Interviewer: The target is the ATPase component of a bacterial ABC-type nitrate/sulfonate/bicarbonate transport system, with this sequence: MGDKSRKAIEIENLNKTFKIDSGELTVLKDINLSVEDGEFLSIVGSSGCGKSTLLRMIVGLDRNYSGSILSYGKHVEGSAVDRGMIFQESRLFPWLTVEKNIAFGISKKVSNSEKKELVKEQLELVGLSSFAKAYPGQLSGGMKQRISIARALINKPKILLLDEPFGALDAMTRINMQQEILKIWEKEKTTMILVTHDIDEAVYLGNRVVVLSSRPGGIKKIVPVELSRPRDRSSYDFTYIKSQIYDEFFTKVENPFSYSI

The starting design is a nanobody: QVQLVESGGGLVQAGDSLRLSCAASGRTSSLAVMGWFRQAPGKERERVASIILSDGDTDYADSVKGRFTISRDNAKRTLYLQMNTLKPEDTAVYYCAAQDRDADEYWGQGTQVTVSS

Computed backbone of the complex, before any changes:
């Protein structure tokens, strides 16, 4: 469990603009957000609201912004081994075996025997030990994402950032992967920040759901998800939380057959 | 932003050796993995060999293990494929390829290797 008195991420007065032909385009405006150590945070918003841009700034890949981002009390000034990132495309090297793809994540020089043990542990974590010698072309999309997660986790980052990580997967595979990431989260205690457009996914995974506005992106609401795990998607409480989030994106349409007596 | 140019192909007899070269230019410092691929007439492109640039770890297709060696000269920004004990089934167009740290792919135009019996 980390030091509970220090936040995994602290964002203050964050603003992001891009230069365009007609001037400047503000993508994110006045973001203030903190993320607790070990939390699973979901961020939802419409396409183009700046969700992925926010993740790129948190991981340290985009440093052109105003305001501040701290990770465990330290300014984020570039990429670091403490912050891993998972993309929608698995980005595995098709020319390397599964075990070599995972080993590629190792940031420190280690002996060959240490490398083998670290990779073995990650393969066991994601349930793919028998596929160590396989190549990505021999794997399903869900298996590829598990390998990508294993590679990102091999340095034991304090924070894992997930940018639409299951968006390219079919519905059944997506559900299975959501269950797998929760098992990993519970075992590893890693702070996770998920960006998704899928409200169901956000409520299924997150301790809290941050709703971003669009044009520009700003925090519209933060919805706590006070449900035990595993969560039942068909339950009233789950559906109620989803409707609160859905209402932030759409004007609620009153039933034309209202219950007036 | 990365350019790859192969050389060293040609016509040889079975049992001969060839060395292929791949000159890399542009923003080569971002490259993470390099490799050789081949495509025989009427067949799909297949991986021949690969090398991880950070630690020199290599991998080979089963059909070429023990006969082919991939290597790199960092100072010359050149990837090599030493092909020994060539067989007629090694006849193909050989492509140099690279991936950067974002897994973006770069490909050469290819060089023909023909092995006659």
């Amino acid at each position: 469990m980390g030091d509970k008195s220090r936040k995994a991420i602290e964002i203050e007065n964050l603003n992001k603009t891009f230069k365009i032909d007609s001037g400047e385009l503000t993508v994110l405006k006045d973001i203030n957000l903190s993320v607790e150590d070990g939390e699973f945070l979901s961020i939802v918003g419409s396409s183009g609201c700046g969700k992925s841009t926010l993740l790129r700034m948190i991981v340290g890949l985009d440093r052109n912004y105003s305001g501040s981002i701290l990770s465990y009390g330290k300014h984020v000034e570039g990429s670091a081994v403490d912050r891993g990132m998972i993309f929608q495309e698995s980005r595995l090297f098709p020319w390397l075996t599964v075990e070599k793809n995972i080993a590629f994540g190792i940031s420190k020089k280690v002996s060959n025997s240490e490398k083998k043990e670290l990779v073995k542990e990650q393969l066991e974590l994601v349930g793919l030990s028998s596929f160590a010698k396989a190549y990505p072309g021999q794997l399903s999309g869900g298996m590829k994402q598990r390998i990508s997660i294993a590679r990102a986790l091999i340095n034991k980052p304090k924070i894992l950032l997930l940018d639409e990580p299951f968006g390219a997967l079919d519905a059944m595979t997506r559900i299975n992967m959501q269950q797998e990431i929760l098992k990993i989260w519970e075992k590893e205690k890693t702070t996770m920040i998920l960006v998704t457009h899928d409200i169901d996914e956000a409520v299924y995974l997150g301790n809290r759901v941050v709703v971003l506005s669009s044009r520009p992106g700003g925090i519209k609401k933060i919805v706590p998800v006070e449900l035990s795990r595993p969560r039942d998607r068909s339950s009233y409480d789950f559906t109620y939380i989803k409707s609160q989030i859905y209402d932030e994106f759409f004007t609620k349409v009153e039933n034309p057959f209202s219950y007036s007596i | 932003q990365v350019q790859l140019v192969e050389s060293g192909g040609g016509l040889v007899q079975a049992g001969d050796s060839l060395r292929l070269s791949c000159a890399a230019s542009g923003r080569t410092s971002s490259l993470a993995v390099m490799g050789w691929f081949r495509q025989a007439p009427g067949k799909e492109r297949e991986r021949v060999a690969s090398i991880i640039l950070s630690d020199g770890d290599t991998d080979y297709a089963d059909s070429v293990k023990g006969r082919f060696t991939i290597s790199r000269d960092n100072a010359k920004r050149t990837l090599y494929l030493q092909m020994n004990t060539l067989k007629p089934e090694d006849t193909a167009v050989y492509y140099c390829a690279a991936q950067d740290r974002d897994a973006d792919e770069y490909w050469g135009q290819g060089t023909q290797v023909t092995v006659s019996s």

How does it sit on the target?

Designer: Every structure and every verdict on binding here is computed, not measured. With each chain numbered sequentially, the nanobody covers a hydrophobic patch formed by target loop residues F93, W95 and L96 and helix residue F104. It uses A32 and V33 of CDR1, I52 of CDR2, A97 and Q99 of CDR3, and framework residues F37 and R47. CDR2 also makes polar contacts with target K100, K115 and Y135.

Interviewer: What does the binder substitution D102L do?

Designer: D102, in CDR3, only grazes target R91. The variant ranks about the same, so the starting design remains the running best. Leucine is just as marginal against R91, and a new contact between binder W107 and target W95 brings no evident benefit.

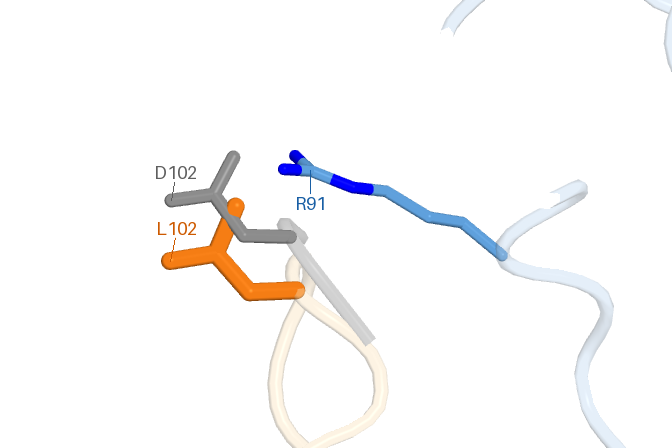
D102L beside target R91, with the old side chain gray, the new one orange and target residues blue. Only one of the repeated predictions is pictured each time, with dashes for its possible hydrogen bonds; a bond that most other predictions lack is treated as absent in the text.

Interviewer: What about D55E together with A98I?

Designer: D55 in CDR2 forms a salt bridge with target K115, and A98 in CDR3 brushes target W95. The pair is predicted to bind more weakly and is dropped. No reliable pose emerges. The longer acid might fit poorly, or the isoleucine might be too bulky, but their effects cannot be separated.

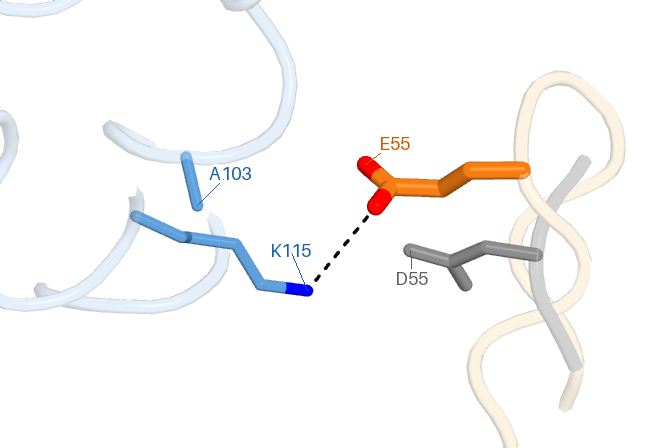
D55E with target residues A103 and K115.

Interviewer: And G35M?

Designer: G35, in CDR1, lies just within reach of target W95. Predicted affinity decreases sharply, so glycine stays. The variant cannot be placed with confidence, but glycine has no side chain and may leave room for the tryptophan ring that methionine would take away.

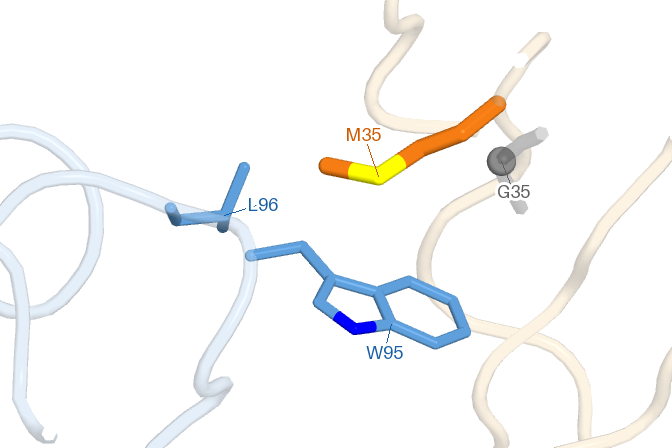
G35M with target W95 and L96.

Interviewer: How does R101L with D104N fare?

Designer: Both are in CDR3. R101 makes only faint contact with target F104, and binder D104 has no consistent partner on the target. This variant ranks better and becomes the running best. L101 now rests against F104, N104 still lacks a partner, and binder E105 gains contact with target W95. A nonpolar leucine plausibly suits the aromatic ring better than a charged arginine does, though neither substitution is tested alone.

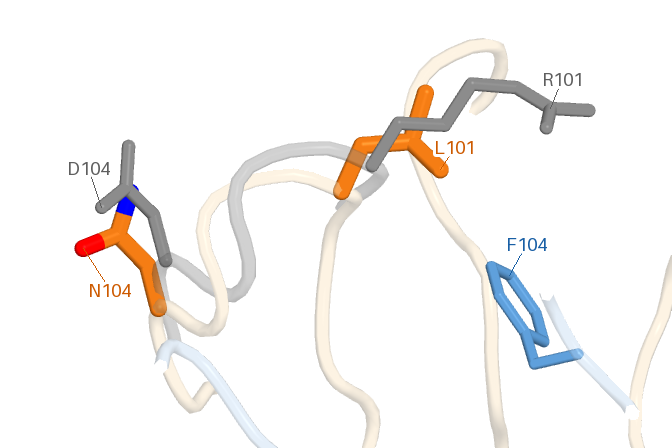
R101L and D104N with target F104.

Interviewer: With those two carried forward, what does A32T do?

Designer: A32 in CDR1 sits against target F93 and F104. Threonine is predicted to impair binding severely and is not kept. There is no trustworthy pose to inspect, but a space that suits a methyl group may not admit a branched side chain bearing a hydroxyl.

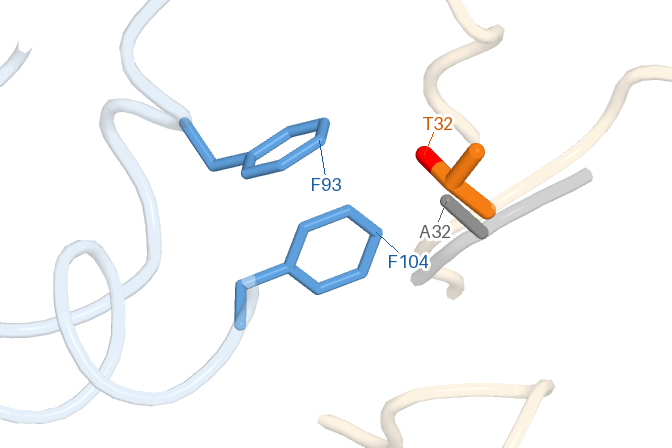
A32T with target F93 and F104.

Interviewer: What happens next door, with V33K?

Designer: V33 nestles against target F93, W95 and L96, in the middle of the patch. The variant is far inferior by the score, so valine remains. Its placement is uncertain. Lysine would probably have to bury a long, charged side chain among nonpolar groups, giving up water with little in return.

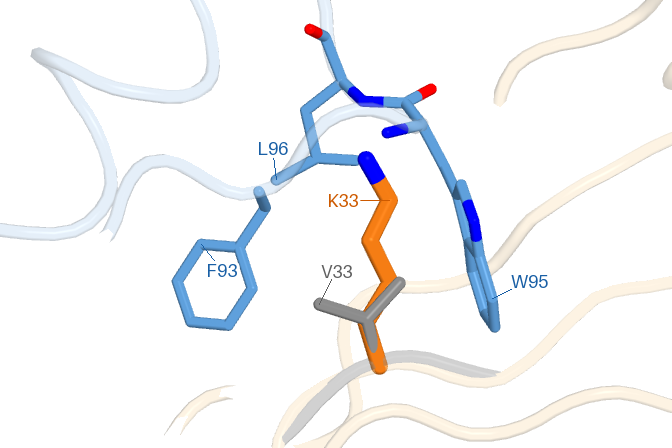
V33K, laid onto the earlier design's pose, with target F93, W95 and L96.

Interviewer: And A103V in the binder's CDR3?

Designer: In the running best, this alanine only skims target R91 and L92. With valine the design is predicted to bind more tightly, and it becomes the running best. V103 presses against both residues and also reaches target F93. Its two extra methyl groups seem to fill space that alanine leaves empty.

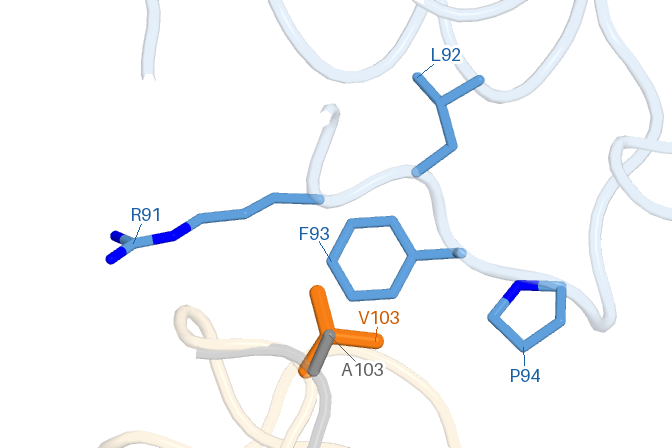
A103V with target R91, L92, F93 and P94.

Interviewer: What comes of combining D57N and V103I?

Designer: D57 in CDR2 makes a salt bridge with target K100, while V103 has those contacts with R91, L92 and F93. The combination ranks worse, and neither substitution is retained. N57 keeps a hydrogen bond to K100 but gives up the charge pairing. I103 meets R91 and F93 but loses L92. Either loss, or both, could be responsible.

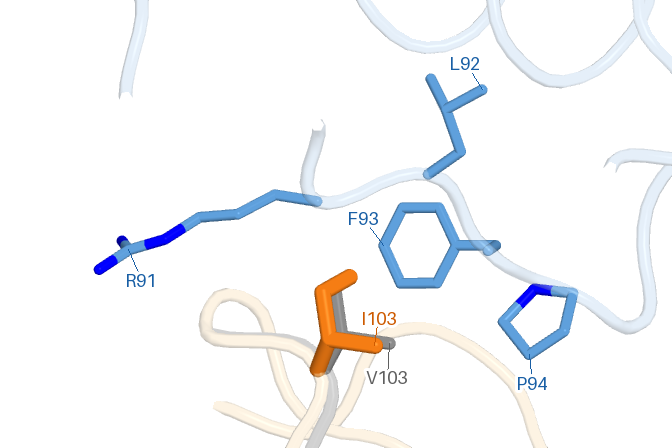
V103I with target R91, L92, F93 and P94.

Interviewer: How about T58A?

Designer: T58, in CDR2, forms a hydrogen bond to target K100 through its backbone. Predicted affinity is essentially unchanged, and the running best keeps threonine. A58 makes only slight contact with K100, which suggests that neither the threonine side chain nor that hydrogen bond contributes much.

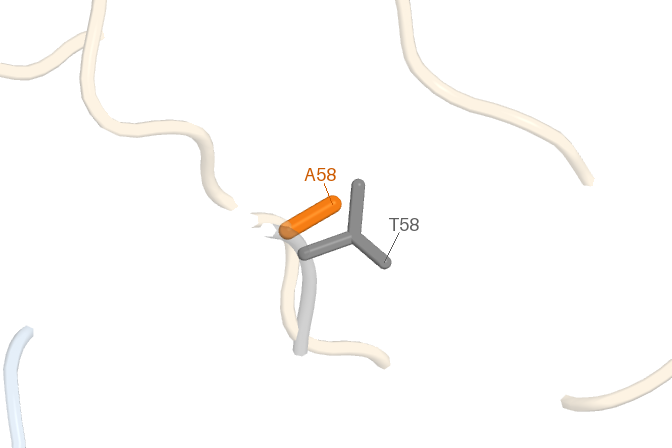
T58A, with no target residue close enough to be drawn.

Interviewer: What does Q99L do?

Designer: Q99 in CDR3 lies against target F93, P94 and W95. Predicted affinity increases, making this variant the running best. Leucine touches the same three residues, while binder E105 loses its contact with W95. The likely gain is in chemistry: two aromatic rings and a proline make a largely nonpolar surface, which should suit a hydrocarbon better than an amide of similar size.

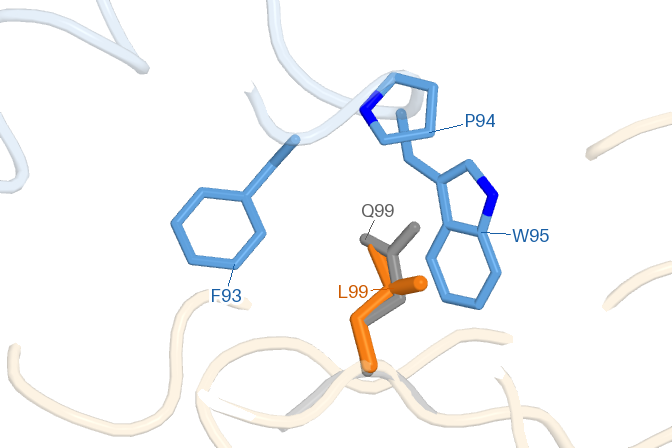
Q99L with target F93, P94 and W95.

Interviewer: And L99A at the same position?

Designer: L99 starts out covering target F93, P94 and W95. The alanine variant is predicted to bind much more weakly, so leucine stays. A99 still meets F93 and W95 but no longer reaches P94, and it probably leaves a gap. Binder R47 picks up packing against target W95 and Y135, evidently too little to compensate.

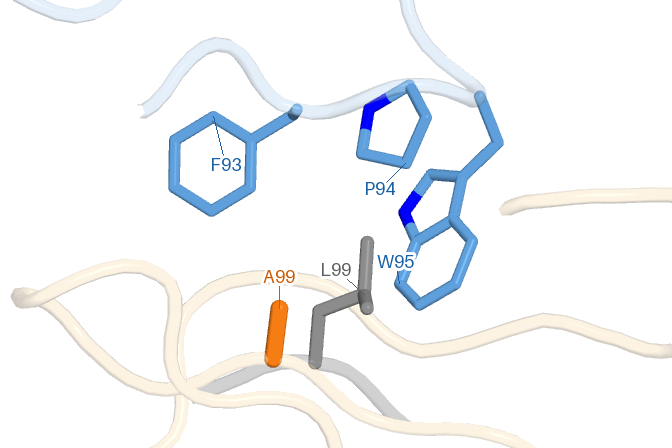
L99A with target F93, P94 and W95.

Interviewer: What about D59Y?

Designer: D59 in CDR2 has a hydrogen bond to target Y135. The variant is roughly level by the score and is not carried forward. Y59 hardly engages Y135, and binder V33 loses contact with target L96. Meanwhile, binder R47 settles against target W95 and forms a hydrogen bond to its backbone. These gains and losses may cancel.

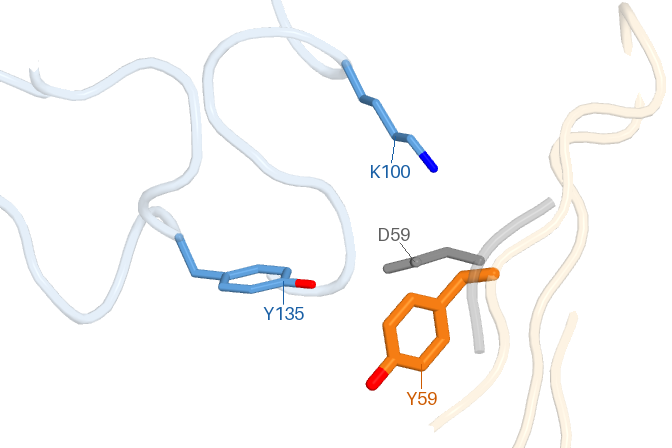
D59Y with target K100 and Y135.

Interviewer: How does A32N compare with the running best?

Designer: This replaces the CDR1 alanine that contacts target F93 and F104. It ranks far worse, and alanine is retained. N32 still touches both rings, and binder V103 even gains target P94, so the contacts alone do not explain the drop. Asparagine and threonine are both larger and more polar than alanine, so crowding or burial of a polar group could account for both results.

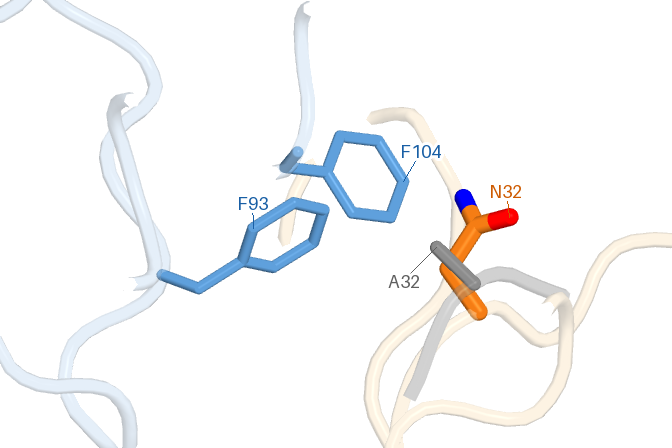
A32N with target F93 and F104.

Interviewer: And L99V?

Designer: Again, the leucine lies across target F93, P94 and W95. Valine is predicted to impair binding and is set aside. Like alanine, it keeps F93 and W95 but misses P94. Glutamine has the reach but is polar, while alanine and valine are nonpolar but short. The position appears to need both reach and nonpolar character.

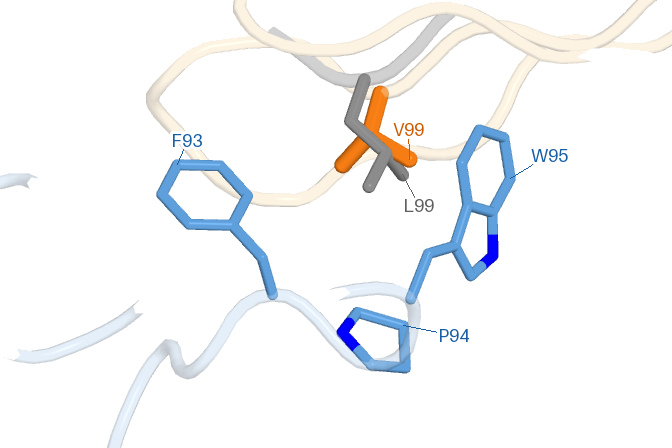
L99V with target F93, P94 and W95.

Interviewer: Which design is best overall?

Designer: The one carrying R101L, D104N, A103V and Q99L, all in CDR3: QVQLVESGGGLVQAGDSLRLSCAASGRTSSLAVMGWFRQAPGKERERVASIILSDGDTDYADSVKGRFTISRDNAKRTLYLQMNTLKPEDTAVYYCAALDLDVNEYWGQGTQVTVSS

It ranks far better than the starting design, although its predicted interface is only moderately confident. In this model, binder D102 also forms a salt bridge with target R91.

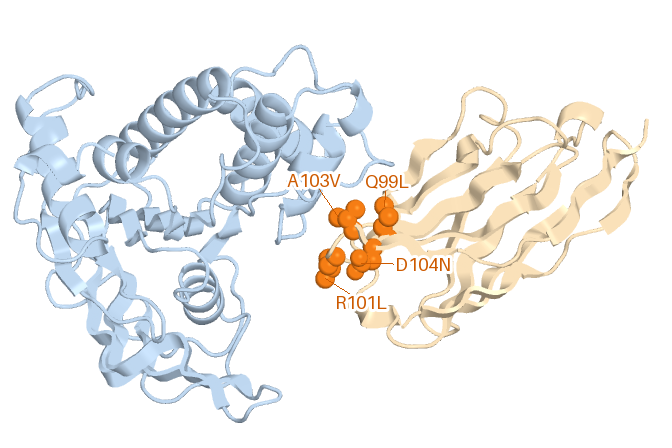
The whole final complex, with the target pale blue, the binder pale orange and the side chains that differ from the start as orange spheres.

Interviewer: So what does this target want from a binder?

Designer: The predictions favor nonpolar side chains sized to fit the target loop from R91 to L96 and the nearby F104. In CDR3, that means leucine at 99, spanning target F93, P94 and W95, and valine at 103, against target R91, L92 and F93. Leucine at 101, on target F104, is favored too, though only as tested alongside D104N. Binder F37, I52 and A97 complete this surface, but no variant probes them.

In CDR1, the predictions favor keeping the small A32, the hydrophobic V33 and the glycine at 35. Around the patch, the best design retains the salt bridges from binder D55 and D57 to target K115 and K100, although the evidence for each comes from a paired substitution. Binder positions 58, 59 and 102 tolerate the substitutions tried, without predicted gain.

The things to avoid, by these predictions, are a larger polar residue at binder position 32, lysine at 33, bulk at 35 and a side chain shorter than leucine at 99.